How can a nanobody cover a nonpolar patch while also satisfying the charged and polar groups around it? That is the problem posed by this site on a helix-turn-helix (HTH) DNA-binding protein, where valines and alanines lie close to both acidic and basic side chains.

Target sequence: MAGVRLKSHARIVITAVMEQEGWSQARVAANARCSKAFVGHLISGRRDSCTPELAARIARSLGVSPRVLFAASVSSDR

Starting nanobody: QLQLVESGGGLVQPGGSLRLSCEASGFTVSNYDMGWYRQAPGKQRELVAYITRRGIIAYADSVKGRFTISRDNAKNTVYLQMNSLRPEDTAIYYCAKHDYYSFSDEYDYWGKGTPVTVSS

Backbone model:
């Protein structure tokens, strides 16, 4: 299975959730079982892809649909 | 049968207001993430406002402070209140339902859109 890639609007949703819930990058990373640096890289735009398993954990830790944050690396022009 | 019906678009002068409605049938809006998107001629579709099923709200920077998304669960309807409209807000506005079960965009469900024109 190919990896997944952040959608262009995903960072808007991620930051809004973290701000409104009062969640730090460290809290999100702990719940998603990844490094704080990785969460920071996603938010800053230094990184835009990860495994589907990690993407699902990040979406769950944020309480949002994974489809709002990530798309498959396969074409979506249908 | 799933359906999203947008309404409330029209022609308005700069500085004016419109309220868009997105009435859903075949599913309950509070069980899904819902969003308002817009597409101007020759441009890519962009997120305007988003509401998670938990009620967390996000806005694109270009509309922050001017637009408000809300949801009325009794009417199964999502609203977009648009104030201080500018010519650059001219677009077809789409309501979208976002499904949990796939990372593919093909499972998002989209309304047919309601056109908004802001011109002096």
């Amino acid at each position: 299975m190919a990896g997944v890639r952040l959608k262009s609007h995903a960072r808007i949703v991620i930051t809004a959730v973290m701000e409104q819930e009062g969640w730090s990058q460290a809290r999100v990373a702990a719940n998603a079982r990844c490094s704080k640096a990785f969460v920071g890289h996603l938010i800053s735009g230094r990184r835009d892809s990860c495994t589907p398993e990690l993407a699902a954990r990040i979406a769950r830790s944020l309480g949002v649909s994974p489809r709002v944050l990530f798309a498959a690396s396969v074409s979506s022009d249908r | 049968q799933l359906q999203l019906v947008e309404s409330g678009g029209g022609l308005v002068q700069p500085g004016g207001s419109l309220r868009l409605s997105c009435e859903a049938s075949g599913f309950t809006v509070s069980n899904y993430d819902m969003g308002w998107y817009r597409q101007a001629p020759g441009k890519q579709r962009e997120l305007v406002a988003y509401i998670t099923r938990r009620g967390i709200i996000a806005y694109a920077d270009s509309v922050k402070g001017r637009f408000t998304i809300s949801r009325d669960n009794a009417k199964n309807t999502v609203y977009l209140q648009m104030n201080s409209l500018r010519p650059e807000d001219t677009a077809i506005y789409y309501c979208a339902k976002h499904d949990y079960y796939s990372f593919s965009d093909e499972y998002d469900y989209w309304g047919k859109g309601t056109p908004v024109t802001v011109s002096s």

The structures and binding effects described here are all computed predictions, not measurements. Residues are numbered sequentially along each chain, rather than by an antibody scheme. Each variant mutates the working design, meaning the best nanobody so far.

What do I57M in CDR2 and Y100F in CDR3 do?

Prediction: The modelled interaction hardly changes, so the starting design stays. Binder residue 57 hydrogen-bonds to target Gln20 through its backbone, which methionine preserves. Phe100 extends tyrosine's contact with target Ser65 to Gly63 and Val64, while binder Ala58 loses target Ile12.

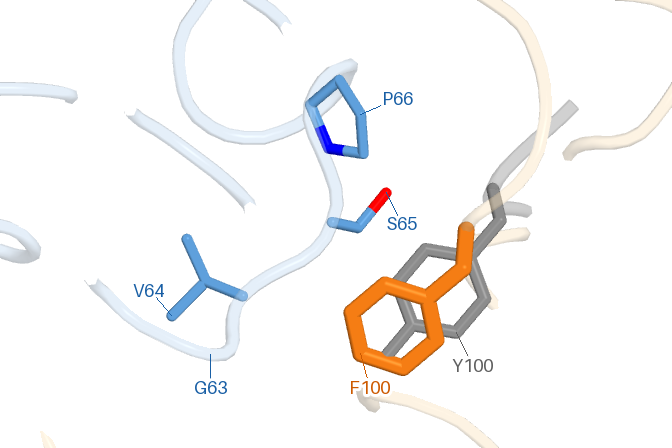
Y100F beside target Gly63, Val64 and Ser65, with the old side chain gray, the new one orange and target residues blue. These views use one predicted model apiece and draw its polar contacts as dashes; the text goes by what most predictions agree on, which may be fewer bonds.

What happens with H98Y in CDR3?

Prediction: The modelled interaction gets stronger, and Tyr98 enters the working design. Histidine only grazes target Ser65, whereas tyrosine rests against Ser65, Arg67 and Val68. Its larger ring probably covers surface that histidine leaves open.

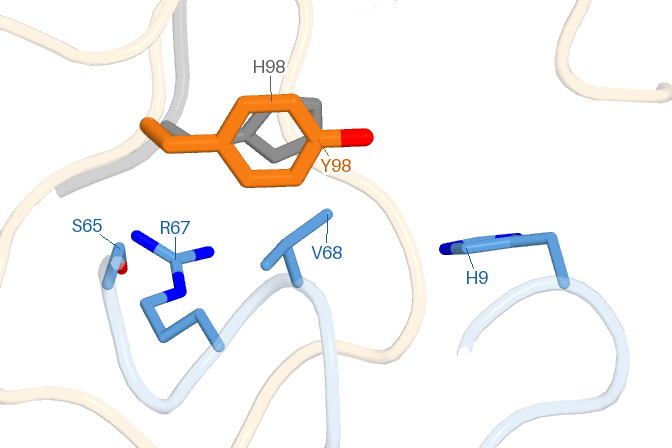
H98Y near target Ser65, Arg67 and Val68.

How does Y50L in CDR2 fare with D99I and D105F in CDR3?

Prediction: The variant ties in silico and is set aside. Leu50 keeps tyrosine's contacts with target Val13 and Val68. The CDR3 mutations give up a backbone hydrogen bond to target Ser65 and a salt bridge to Arg67. New contacts from binder Asp33 to target Ser65 and Val68 may compensate.

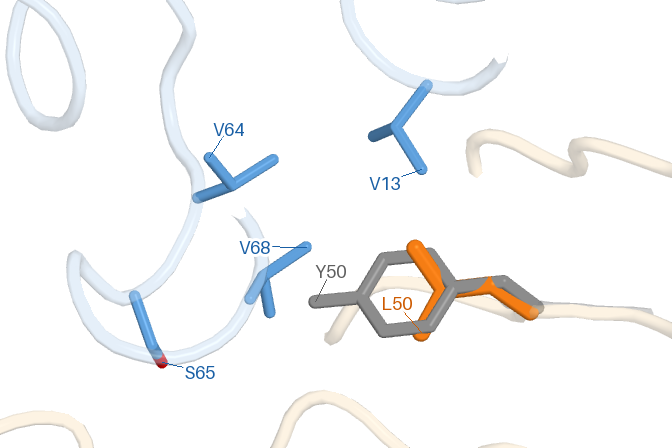
Y50L near target Val13, Val64 and Val68.

What about I56V in CDR2 with Y100P?

Prediction: Expected binding stays level, and neither mutation is kept. Although smaller than isoleucine, Val56 still meets target Val17, Gln20 and Glu21. Pro100 only skims target Val64 through Pro66, where tyrosine lies against Val64.

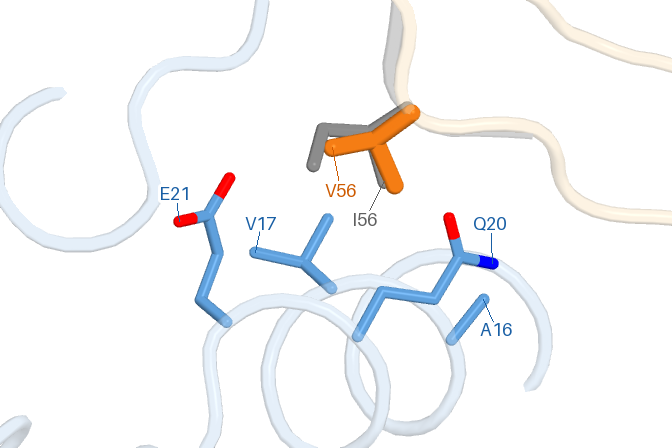
I56V beside target Val17, Gln20 and Glu21.

What follows from A58D in CDR2 and D108Y in CDR3?

Prediction: The pair is expected to hurt greatly and is dropped. No reliable pose emerges, so only the old contacts offer clues. Aspartate would put a charge where binder Ala58 meets nonpolar target Ile12 and Val13, and tyrosine cannot replace Asp108's salt bridge to target Arg67. Either could be responsible.

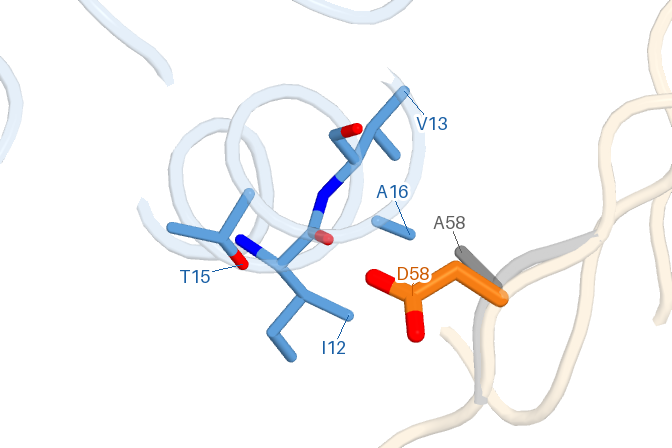
A58D laid onto the earlier design's pose, near target Ile12 and Val13.

What does Y100P do alone?

Prediction: It makes no appreciable difference in silico, so Tyr100 stays. Proline again trades contact with target Val64 for a glancing approach, suggesting that the aromatic ring contributes little.

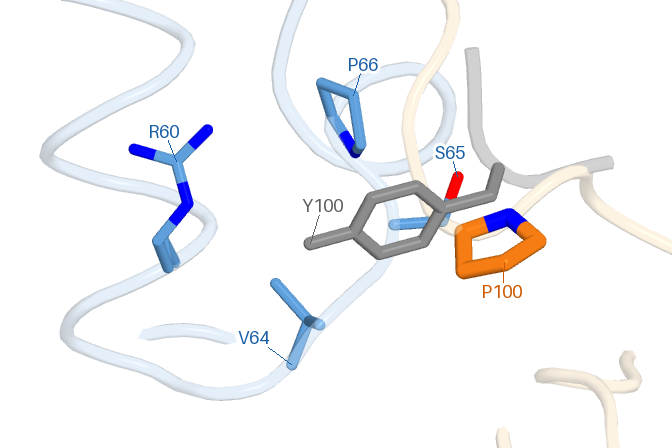
Y100P near target Val64, Ser65 and Pro66.

How do Y50L and I57T perform together?

Prediction: They outperform the working design in silico and are carried forward. Leu50 retains target Val13 and Val68, and Thr57 retains the backbone hydrogen bond to target Gln20. Binder Asp33 gains target Val64 and Val68, and binder Thr52 gains Val64, although binder Ala58 loses target Ile12. The interface may settle more snugly around the valines, but neither mutation can be credited alone.

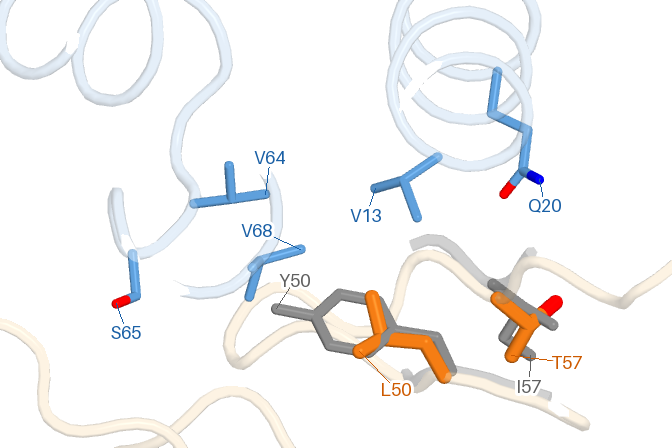
Y50L and I57T with target Val13, Gln20, Val64 and Val68.

What comes of L50I with Y100L?

Prediction: The modelled interaction holds steady, and the working design is unchanged. Ile50 only brushes target Val13 and Val68, which leucine contacts more fully, and Leu100 has less contact with target Ser65 than tyrosine does. This looser fit appears tolerable here.

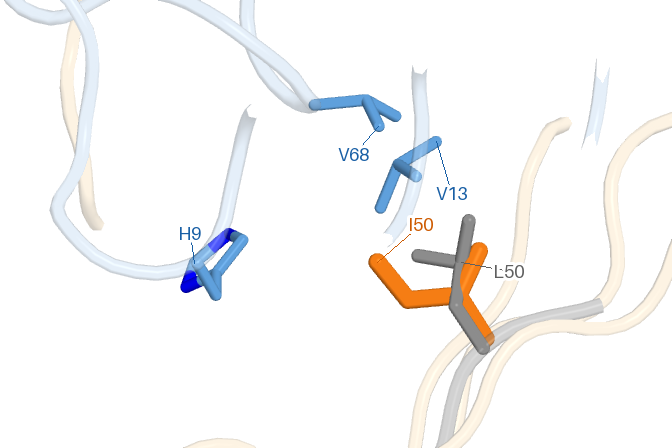
L50I near target His9, Val13 and Val68.

What if D33K in CDR1 joins F103V and Y107W in CDR3?

Prediction: The variant underperforms severely in silico and is discarded. Its placement on the target is uncertain. Lysine might disrupt binder Asp33's hydrogen bond to the target Ser65 backbone, and valine might fall short of target Ala55 and Pro66, which Phe103 reaches. Binder Tyr107 scarcely meets target Arg67, but added bulk there could also matter.

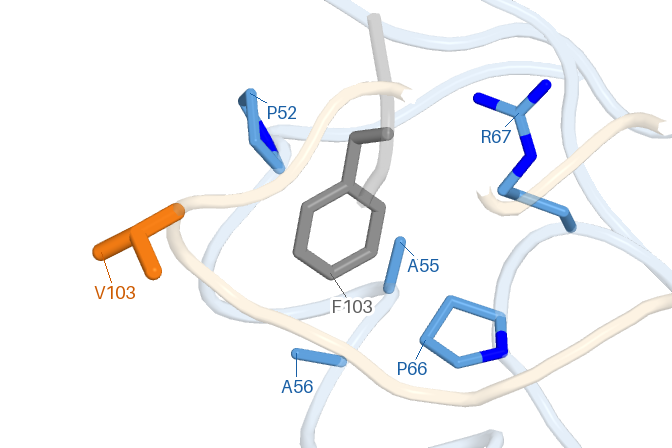
F103V laid onto the earlier design's pose, near target Ala55 and Pro66.

How does I56V fare alongside D105P?

Prediction: This pair is expected to help, and both mutations are adopted. Val56 adds target Ala16 to isoleucine's contacts. Pro105 surrenders a salt bridge and a backbone hydrogen bond to target Arg67, so the contacts do not readily explain the gain. Since I56V made little difference in its earlier pairing, proline may contribute by shaping CDR3.

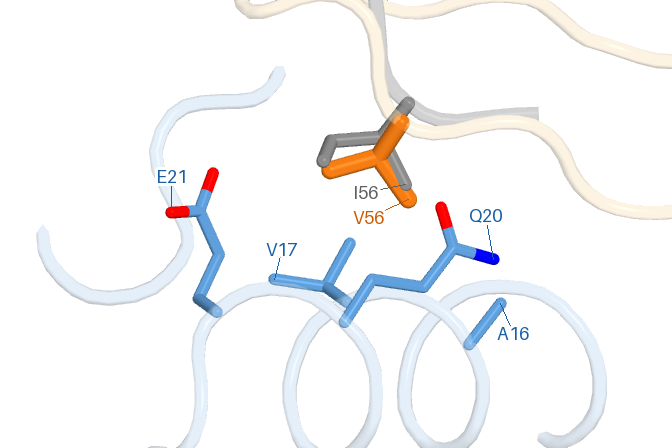
I56V with target Ala16, Val17, Gln20 and Glu21.

What is the effect of R54T in CDR2 with Y98Q?

Prediction: The modelled interaction gets much weaker, and neither is kept. Threonine loses binder Arg54's salt bridge to target Glu21 and its contact with Trp23. Gln98 still reaches target Val68 but no longer Arg67. Lost charge pairing and lost ring surface are both plausible causes.

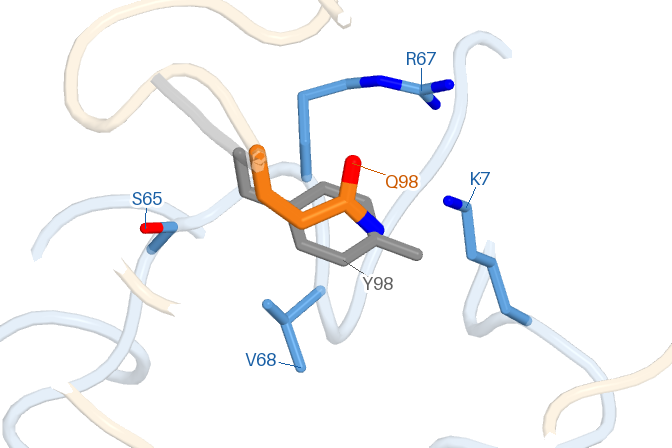
Y98Q near target Ser65, Arg67 and Val68.

And if Y98Q comes with L50I instead?

Prediction: This variant also falls far behind in silico and is dropped. Ile50 loses target Val13 and Gln98 loses target Arg67, leaving both against Val68. The shared mutation casts suspicion on Y98Q, especially as L50I was tolerated earlier, though neither variant isolates it.

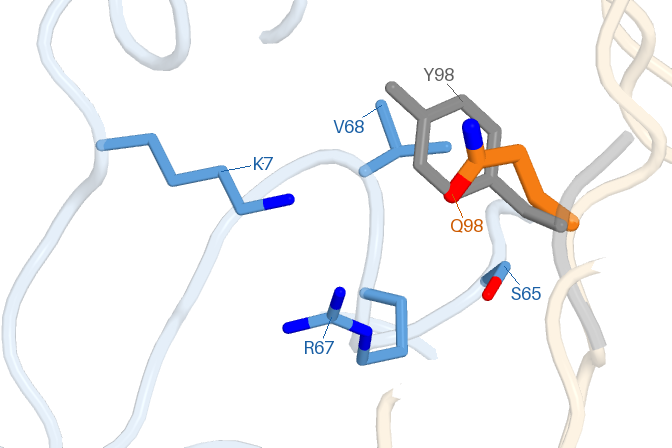
Y98Q with target Lys7, Ser65, Arg67 and Val68.

Where do L50M and D108G lead?

Prediction: They are expected to hurt and are left out. Met50 meets target Val13 and Val68, as leucine does. The likelier cost lies with Gly108, which has no side chain to pair with target Arg67 as aspartate does.

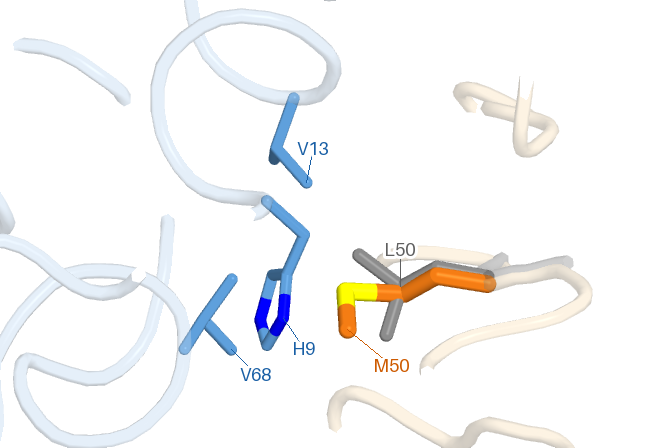
L50M beside target His9, Val13 and Val68.

What do T52W and V56Q do in CDR2?

Prediction: Modelled binding weakens sharply, so the working design stands. Trp52 reaches beyond target Val64 to Val13 and Val17, but binder Leu50 loses target Val13 and Val68, perhaps crowded out. Gln56 hydrogen-bonds to target Glu21 while giving up Ala16 and Val17. The new contacts apparently cannot replace the earlier nonpolar fit.

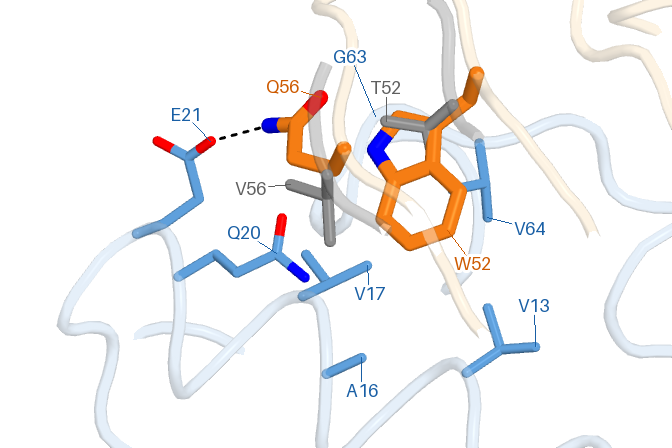
V56Q and T52W with target Val13, Val17, Glu21 and Val64.

How does CDR3 respond to D99P, Y100P and S104N?

Prediction: The modelled interaction gets stronger, and all three join the working design. Pro99 keeps the backbone hydrogen bond to target Ser65 and adds contact with Arg67. Pro100 and Asn104 remain peripheral, like their predecessors, while binder Phe103 loses target Pro52. The prolines may hold the loop in a suitable shape, though individual contributions are unresolved.

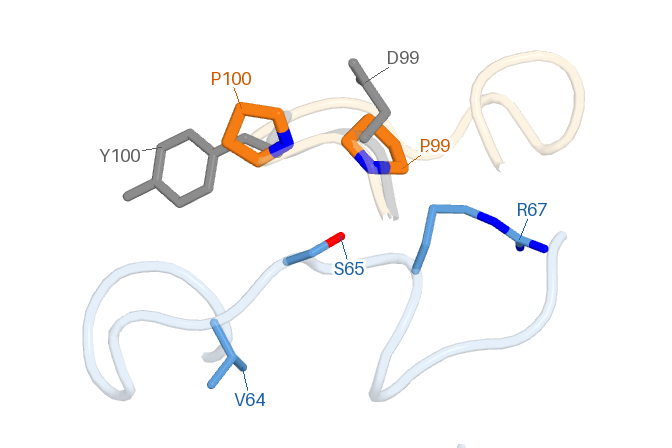
D99P and Y100P near target Val64, Ser65 and Arg67.

What results from V56I, F103W and N104G?

Prediction: The combination underperforms in silico and is not retained. Trp103 hydrogen-bonds to the target Pro52 backbone and finds new neighbours, but leaves target Ala55 and Ala56. Ile56 loses target Ala16, and Gly104 stays marginal. Among other shifts, binder Asp108 switches its salt bridge from target Arg67 to Lys7. These rearrangements may cost more than the new bonds return.

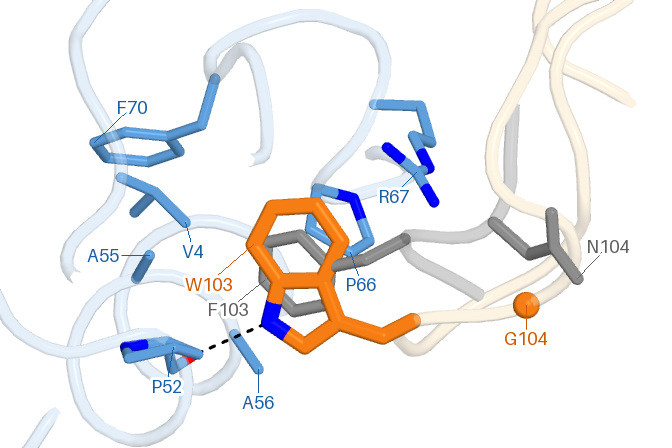
F103W and N104G with target Pro52, Ala55, Pro66, Arg67 and Phe70.

What about R53M in CDR2 with P105Q?

Prediction: The pair is expected to hurt and is set aside. Met53 loses arginine's contact with target Val64, and Gln105 loses proline's light touch on target Arg67. Binder Asp108 also lies less closely against that arginine, possibly because the loop loosens without proline.

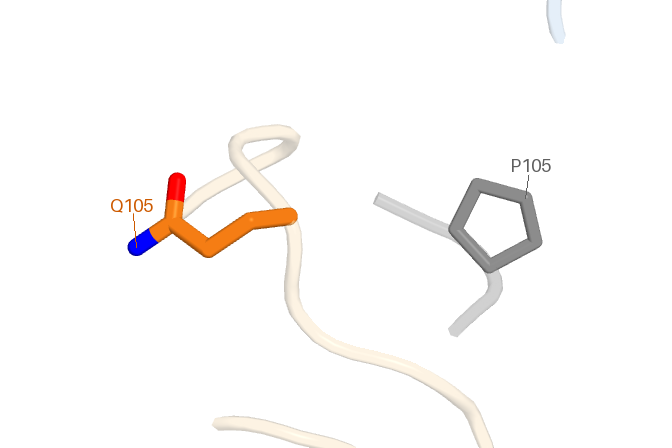
P105Q, with the old binder laid onto the new pose.

The best design overall carries Y50L, I56V, I57T, H98Y, D99P, Y100P, S104N and D105P. It far outperforms the starting nanobody in silico, with a confidently predicted interface.

Final nanobody: QLQLVESGGGLVQPGGSLRLSCEASGFTVSNYDMGWYRQAPGKQRELVALITRRGVTAYADSVKGRFTISRDNAKNTVYLQMNSLRPEDTAIYYCAKYPPYSFNPEYDYWGKGTPVTVSS

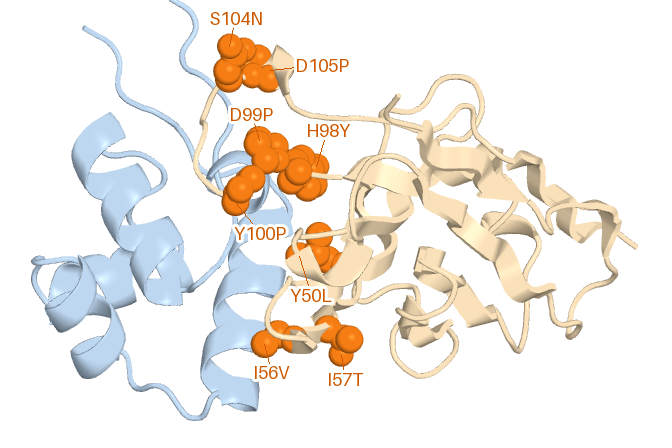
The whole final complex, with the target pale blue, the binder pale orange and side chains that differ from the start as orange spheres.

What, then, does this target want from a binder?

The predictions favor modest nonpolar side chains in CDR2: Leu50 against target Val13 and Val68, Val56 against target Ala16 and Val17, and Ala58 against target Val13. In CDR3 they favor aromatic rings, with Tyr98 on target Arg67 and Val68, and Phe103 among target Ala55, Ala56, Pro66 and Phe70. Prolines at binder positions 99, 100 and 105 accompany predicted gains, although only H98Y shows a benefit in isolation.

Around these contacts, the favored polar partners are binder Arg54 with target Glu21, binder Asp108 with target Arg67, and binder Asp33 with the target Ser65 backbone. Judging from combined mutations, the predictions argue against breaking those pairs, putting charge at binder position 58, adding bulk at 52, using glutamine at 56 or 98, or resizing Phe103.